User: What is the target, and where does the antibody meet it?

Advisor: It is RstR, a transcriptional repressor of the phage CTXphi. The site lies near its N-terminus, where a charged helix runs through a short loop into another helix. All structures and binding effects here are computed, not measured.

User: Here is the target sequence: MFSSKIRDLRVERDLNQEEVANGIGVGKNTYLAYEKGTQSPKLETVEKLAKFYGVPIAELVSDSETNIDEKLKSKIRMIESLDEPEKESLFILMEALLMRSKSREIQKEFR

And the starting antibody Fv: VH: QVQLQQPGTDLVKPGASVKLSCKASGYTFTDHPMHWVKQRPGQGLEWIGNIEVLKILINQNEKFKNKATLTVDKSSSTAYMHLSSLTSEDSAVYYCAIKRNGPKYWGQGTTLTVSS VL: DIVMTQSQKFMSTSVGDRVSVTCKASQNVYKYLAWYQQKPGQSPKALIYSASSRASGVPDRFTGSGSGTDFTLTISDVQSEDLTEYFCEQYDDSPKTFGGGTKLEIK

Predicted structure:
């Protein structure tokens, strides 16, 4: 859920509610309402939160059931329309990208 | 891996100032705010504040606003806490700590003794 | 300031027993509650974060539960090294605050 996600981000960074509110240009009570889930921010405010925390907007909205479910369903339908050689190429690419990503994580640990 | 190195003891006179250090290693110093905590017998643990290292954002307990000043030196991966106008009330163990992927990791603490 | 209350300062137990240490917050702190163990002369060691998540290397006998205002650290099959002091900390908002501590003693 968006409200718990933004609260987790604030707490993990050891920020208080006023610091986040100031950083995105809203009142403390308005920000508190976002964390409680009693008020939903406009997209513009979500963008400010993403910029403030230094995270992609997708991370803040990834737990939104409606948006994530529909995007995932769309991607699955796109994959299902591929023929078998195209699907095989996709899976090989996915495996290669995952191996490359894991290699970069290991390299960061050794720096 | 996470290591927070603090001097074991420091002895100072009332009215003086002291600068306590906490040298960090085993993680990216700018990724995690440095916390400072005071422990006196009978008073338990008191959070003094934290300093976010990249942007130098300080969040501090009002009780210590005029007592403690938090700074960092990014080049040496060292956090500092300056304590001013020392009294016997400041005699305590002072810990630095970071929160990394959930739990806090603590230094071994510096025992500060303010003695007349 | 959010007041954290550990109502029992001392608790008697025996090796092999199951014991529960409680912590109450003066207001909702959601899941942002940690439990620490502190042995004499040592710094605190994190046991539990986010109310119920066990820190790395902490034995399975340590279990955190609760949310909101009422939290419990449960130690099953108490070992002799567990007979020491435990603190809770809320880290939802500033100032971060600690409970007064609970010392586990041999019965």
């Amino acid at each position: 859920m968006f409200s718990s996600k933004i609260r987790d981000l604030r707490v993990e960074r050891d920020l208080n509610q006023e610091e986040v509110a100031n950083g995105i240009g809203v009142g403390k009570n308005t920000y508190l309402a976002y964390e409680k889930g009693t008020q939903s921010p406009k997209l513009e405010t979500v963008e400010k939160l993403a910029k403030f925390y230094g995270v992609p907007i997708a991370e803040l909205v990834s737990d939104s059931e409606t948006n994530i479910d529909e995007k995932l369903k769309s991607k699955i339908r796109m994959i299902e329309s591929l023929d078998e050689p195209e699907k095989e190429s996709l899976f090989i690419l996915m495996e290669a990208l995952l191996m490359r990503s894991k290699s970069r994580e290991i390299q960061k640990e050794f720096r | 891996q996470v290591q927070l190195q603090q001097p074991g003891t420091d002895l100072v006179k009332p009215g003086a100032s002291v600068k306590l250090s906490c040298k960090a290693s085993g993680y990216t110093f700018t990724d995690h705010p440095m916390h400072w905590v005071k422990q006196r017998p009978g008073q338990g643990l008191e959070w003094i504040g934290n300093i976010e290292v990249l942007k130098i954002l300080i969040n501090q307990n009002e009780k210590f606003k005029n007592k403690a000043t938090l700074t960092v030196d990014k080049s040496s991966s060292t956090a500092y806490m300056h304590l001013s106008s020392l009294t016997s009330e400041d005699s305590a163990v002072y810990y630095c700590a970071i929160k990394r992927n959930g739990p806090k990791y603590w230094g071994q603490g510096t025992t500060l003794t303010v003695s007349s | 300031d959010i007041v954290m209350t550990q109502s029992q300062k001392f608790m008697s137990t025996s090796v092999g027993d199951r014991v529960s240490v409680t912590c109450k917050a003066s207001q909702n702190v959601y899941k942002y509650l940690a439990w620490y163990q502190q042995k004499p002369g040592q710094s605190p060691k994190a046991l539990i974060y986010s109310a119920s998540s066990r820190a790395s290397g902490v034995p399975d006998r340590f279990t955190g539960s609760g949310s909101g205002t009422d939290f419990t650290l449960t130690i099953s099959d108490v070992q002799s090294e567990d007979l020491t002091e435990y603190f809770c900390e809320q880290y939802d908002d500033s100032p971060k605050t600690f409970g007064g501590g609970t010392k586990l003693e041999i019965k």

How do they fit together?

Advisor: I number each chain sequentially, marking antibody residues HC (heavy chain) or LC (light chain) and leaving target residues unmarked. The LC covers R7, D8, R10 and V11 on the helix, while the HC reaches D14 and N16 in the loop. Each variant is compared with the incumbent, the best design so far.

User: What happens with HC G102A and LC Y32R?

Advisor: The variant is far less likely to bind, by the model. LC Y32, in CDR-L1, lies against R7, D8 and V11 and hydrogen-bonds to D8, whereas HC G102, in CDR-H3, has no steady contact. No reliable pose emerges afterward. Losing the tyrosine is a plausible cause, but the substitutions are not separated.

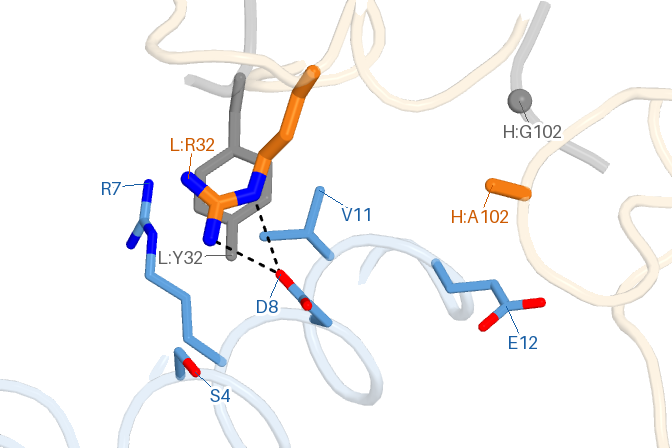
LC Y32R and HC G102A near R7, D8 and V11, with old side chains gray, new ones orange and target residues blue. Throughout, dashed lines are the polar contacts of just the one model drawn; only those that persist from model to model count as bonds in the text.

User: And LC Y32W with LC D93H?

Advisor: These are expected to hurt. The antibody docks differently, with LC W32 against R13 and Y53, bonding to the Y53 backbone. LC position 93, in CDR-L3, goes from grazing R10, N16 and Q17 to grazing E12. The larger ring may not fit the tyrosine's place.

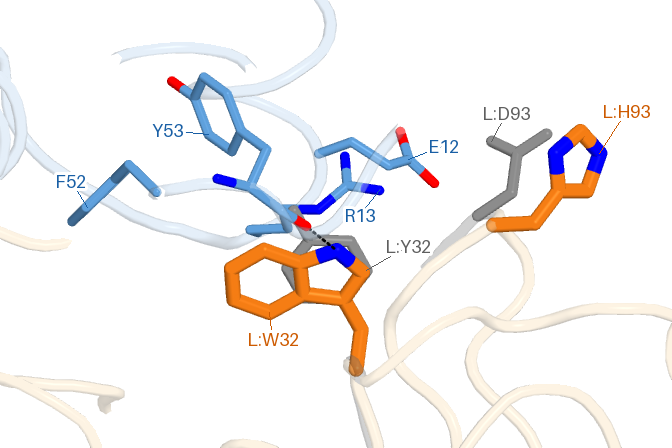
LC Y32W and D93H with E12, R13, F52 and Y53, the old binder overlaid on the new pose.

User: What about HC N50T?

Advisor: That alone is expected to hurt badly. HC N50, in CDR-H2, hydrogen-bonds to the D14 backbone, and with threonine the model finds no convincing pose. A shorter, branched side chain may fit poorly here.

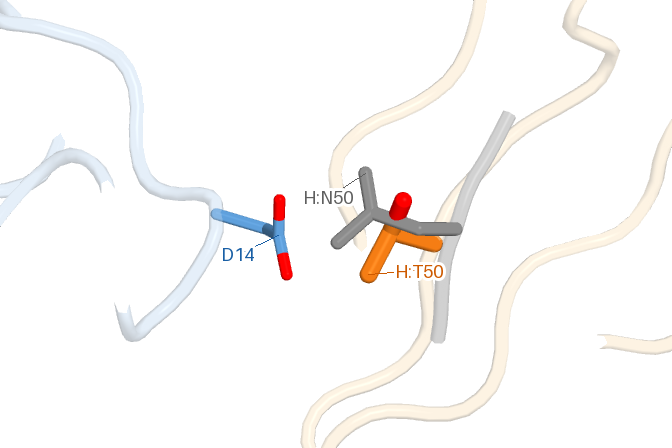
HC N50T beside D14.

User: HC N50H together with LC Y91W?

Advisor: By the model, binding becomes much less likely. The pair replaces the asparagine at the D14 backbone and the CDR-L3 tyrosine resting on V11, and no dependable pose results. Both side chains grow, so either could crowd the interface.

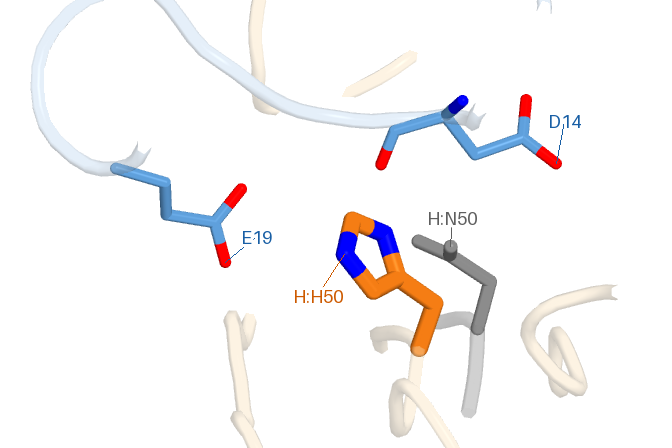
HC N50H near D14 and E19.

User: How about HC N50S with LC D92E?

Advisor: This variant is less likely to bind, by the model. HC S50 bonds to D14 itself instead of its backbone. In CDR-L3, LC E92 keeps the salt bridge to R10 but loses the backbone hydrogen bond. The HC gains contacts with E12 and R13, yet drops hydrogen bonds from HC H35 to D14, HC N59 to N16 and HC K99 to V11, apparently a poor trade.

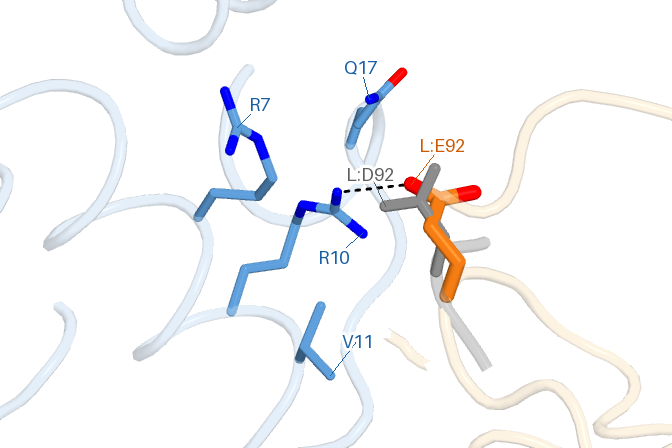
LC D92E among R7, R10, V11 and Q17.

User: What does LC Y91H do?

Advisor: It is expected to hurt. Histidine still rests on V11, but HC N59 loses its bond to N16. A polar ring may suit valine less well, though the local contacts do not settle the cause.

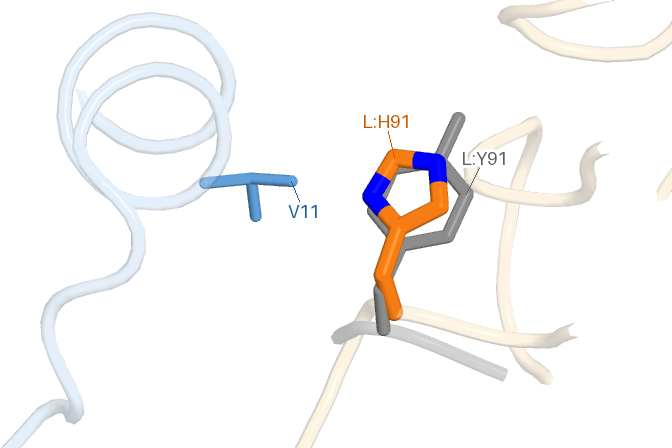
LC Y91H beside V11.

User: And LC D92L?

Advisor: This is expected to help, and it becomes the incumbent. Aspartate's salt bridge and backbone bond to R10 give way to leucine lying against R7. Elsewhere, HC N59 gains a hydrogen bond to E19, and the HC G102 backbone one to E12. Arginine has a long aliphatic stem, and covering it may be worth more than an exposed ion pair.

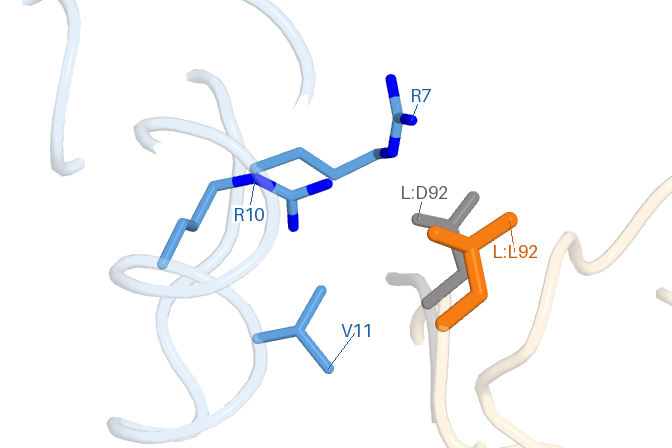
LC D92L with R7, R10 and V11.

User: What comes of LC Y32H?

Advisor: The model makes it less likely to bind. Histidine preserves the packing on R7, D8 and V11 but loses the hydrogen bonds to D8 and its backbone. That suggests tyrosine's reach and hydroxyl matter alongside its ring.

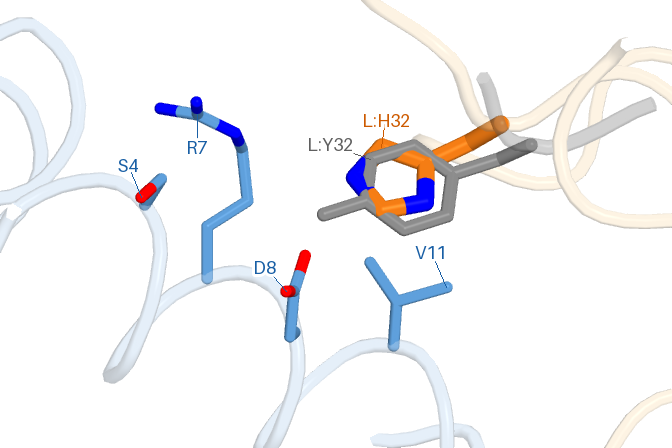
LC Y32H with S4, R7, D8 and V11.

User: What about HC P33K and HC N59Y?

Advisor: Together they are expected to help, and both carry forward. In CDR-H1, proline merely touches D14, while lysine also bonds to its backbone and forms a salt bridge with E19. In CDR-H2, tyrosine trades asparagine's hydrogen bonds to D14, N16 and E19 for packing across N16 and E19. LC D93 gains a bond to Q17, while HC N50 and HC K99 lose theirs to the target backbone. Positive charge plausibly suits this acidic patch, but neither substitution can claim the gain alone.

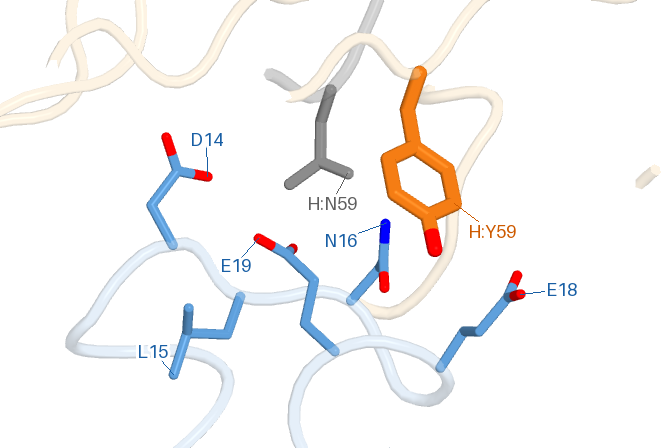
HC N59Y beside the stretch from D14 to E19.

User: LC K31A with LC L92Y?

Advisor: That pair is expected to hurt. Alanine removes the CDR-L1 salt bridge to D8. LC Y92 retains leucine's contacts with R7 and the R10 hydrogen bond, and bonds to Q17 as LC D93 lets go of it. The missing salt bridge may be the cost, though the tyrosine could contribute.

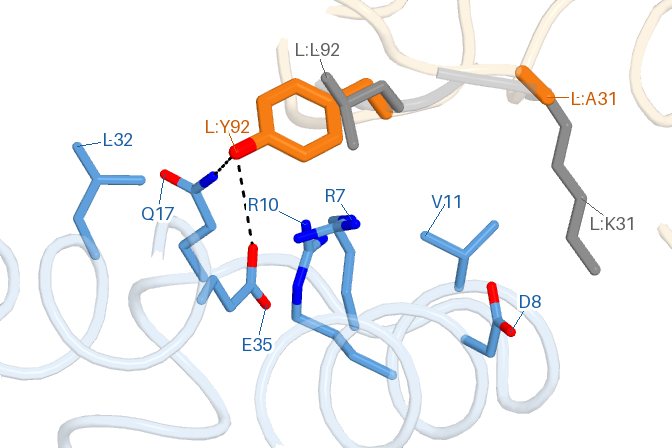
LC L92Y and K31A around R7, D8, R10 and Q17.

User: How does LC S94E fare?

Advisor: It is more likely to bind, by the model, and takes over as incumbent. This CDR-L3 serine has no lasting contact, whereas glutamate lies against N16 and hydrogen-bonds to it. The longer side chain probably brings an acceptor within reach of the amide. HC K99 also gains a salt bridge to E12.

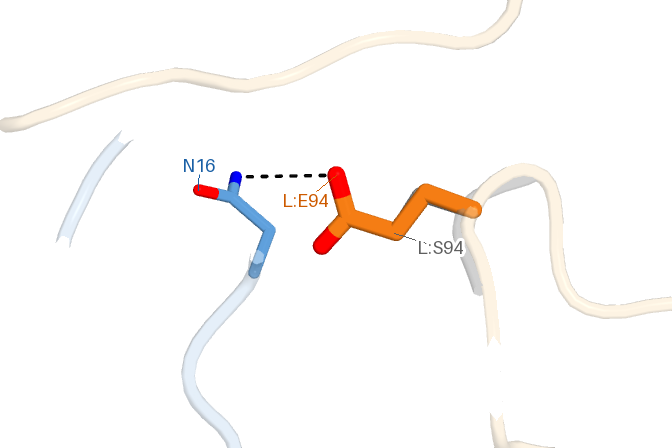
LC S94E beside N16.

User: And HC H35Y with HC G102K?

Advisor: By the model, the variant is less likely to bind. Tyrosine, in CDR-H1, keeps histidine's hydrogen bond to D14 and adds packing. Lysine, like glycine, only brushes E12, and the HC K99 bridge to E12 disappears. Added bulk may be unwelcome, but the contacts leave the cause unclear.

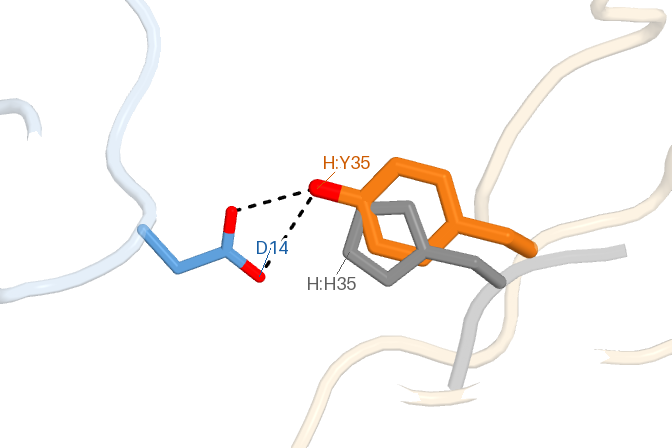
HC H35Y beside D14.

User: What about LC Y91V?

Advisor: It is expected to make little difference, so the incumbent stays. Valine makes only faint contact with V11, and HC K99 swaps its E12 bridge for a bond to the V11 backbone. Tyrosine's packing seems dispensable here, so the earlier histidine result may reflect polarity more than size.

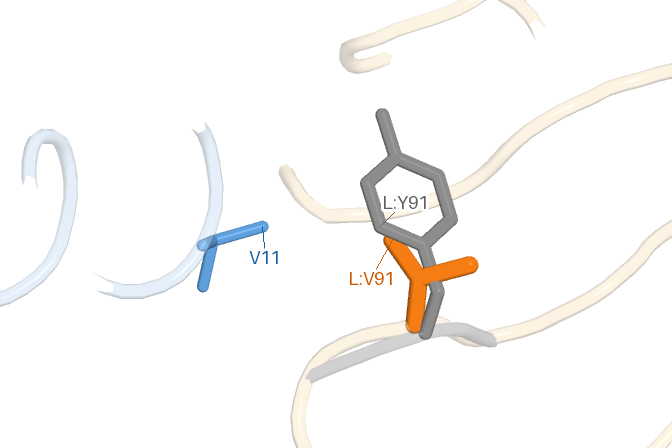
LC Y91V beside V11.

User: HC D31S plus HC G102L?

Advisor: The variant is about as likely to bind, by the model, and is not kept. HC position 31, in CDR-H1, has no steady contact either way, and leucine loses glycine's light touch on E12. The pose shifts, with HC K99 again moving from E12 to the V11 backbone. Neither position seems to contribute much directly.

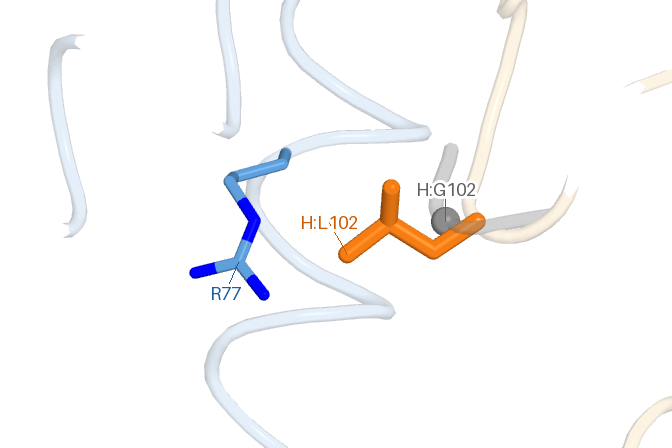
HC G102L with R77, the old binder overlaid on the new pose.

User: And HC L57M with LC Y30H?

Advisor: They are expected neither to help nor to hurt, leaving the incumbent in place. In CDR-H2, methionine loses leucine's marginal contact with E19. In CDR-L1, histidine preserves tyrosine's packing on R7 and adds a hydrogen bond. The HC K99 bridge to E12 goes again, which suggests it is not essential.

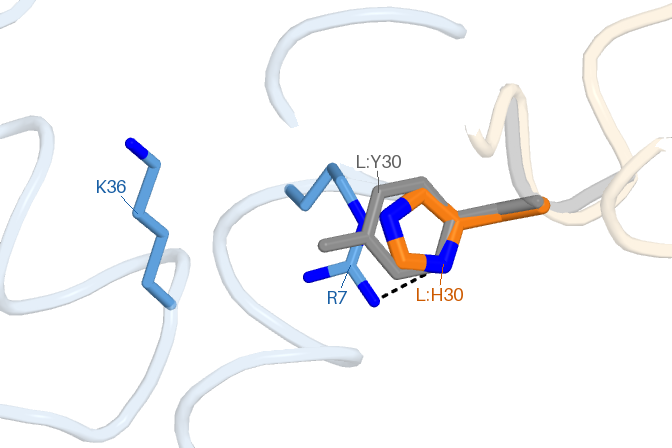
LC Y30H with R7 and K36.

User: Which design is best overall?

Advisor: The one carrying HC P33K, HC N59Y, LC D92L and LC S94E. Its interface is confidently modelled, and it is predicted to be far more likely to bind than the start.

Its sequence is: VH: QVQLQQPGTDLVKPGASVKLSCKASGYTFTDHKMHWVKQRPGQGLEWIGNIEVLKILIYQNEKFKNKATLTVDKSSSTAYMHLSSLTSEDSAVYYCAIKRNGPKYWGQGTTLTVSS VL: DIVMTQSQKFMSTSVGDRVSVTCKASQNVYKYLAWYQQKPGQSPKALIYSASSRASGVPDRFTGSGSGTDFTLTISDVQSEDLTEYFCEQYLDEPKTFGGGTKLEIK

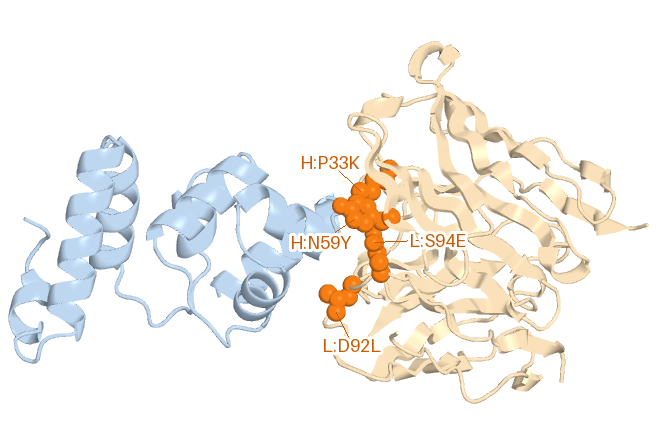
The final complex, with the target pale blue, the binder pale orange and side chains that differ from the start as orange spheres.

User: So what does this target want from a binder?

Advisor: On the helix, the predictions favor tyrosine at LC 32 to cover R7, D8 and V11 while bonding to D8. They also favor leucine at LC 92 against R7, with lysine retained at LC 31 for D8. LC 91 accepts tyrosine or valine, and LC 30 appears to accept tyrosine or histidine.

Around the loop, they favor lysine at HC 33 for D14 and E19, paired with tyrosine at HC 59, and glutamate at LC 94 for N16. HC H35 and HC K99 stay on D14, and LC D93 bonds to Q17.

They argue against replacing LC Y32 or HC N50, putting histidine at LC 91, or keeping an acid at LC 92 merely because R10 offers a salt bridge.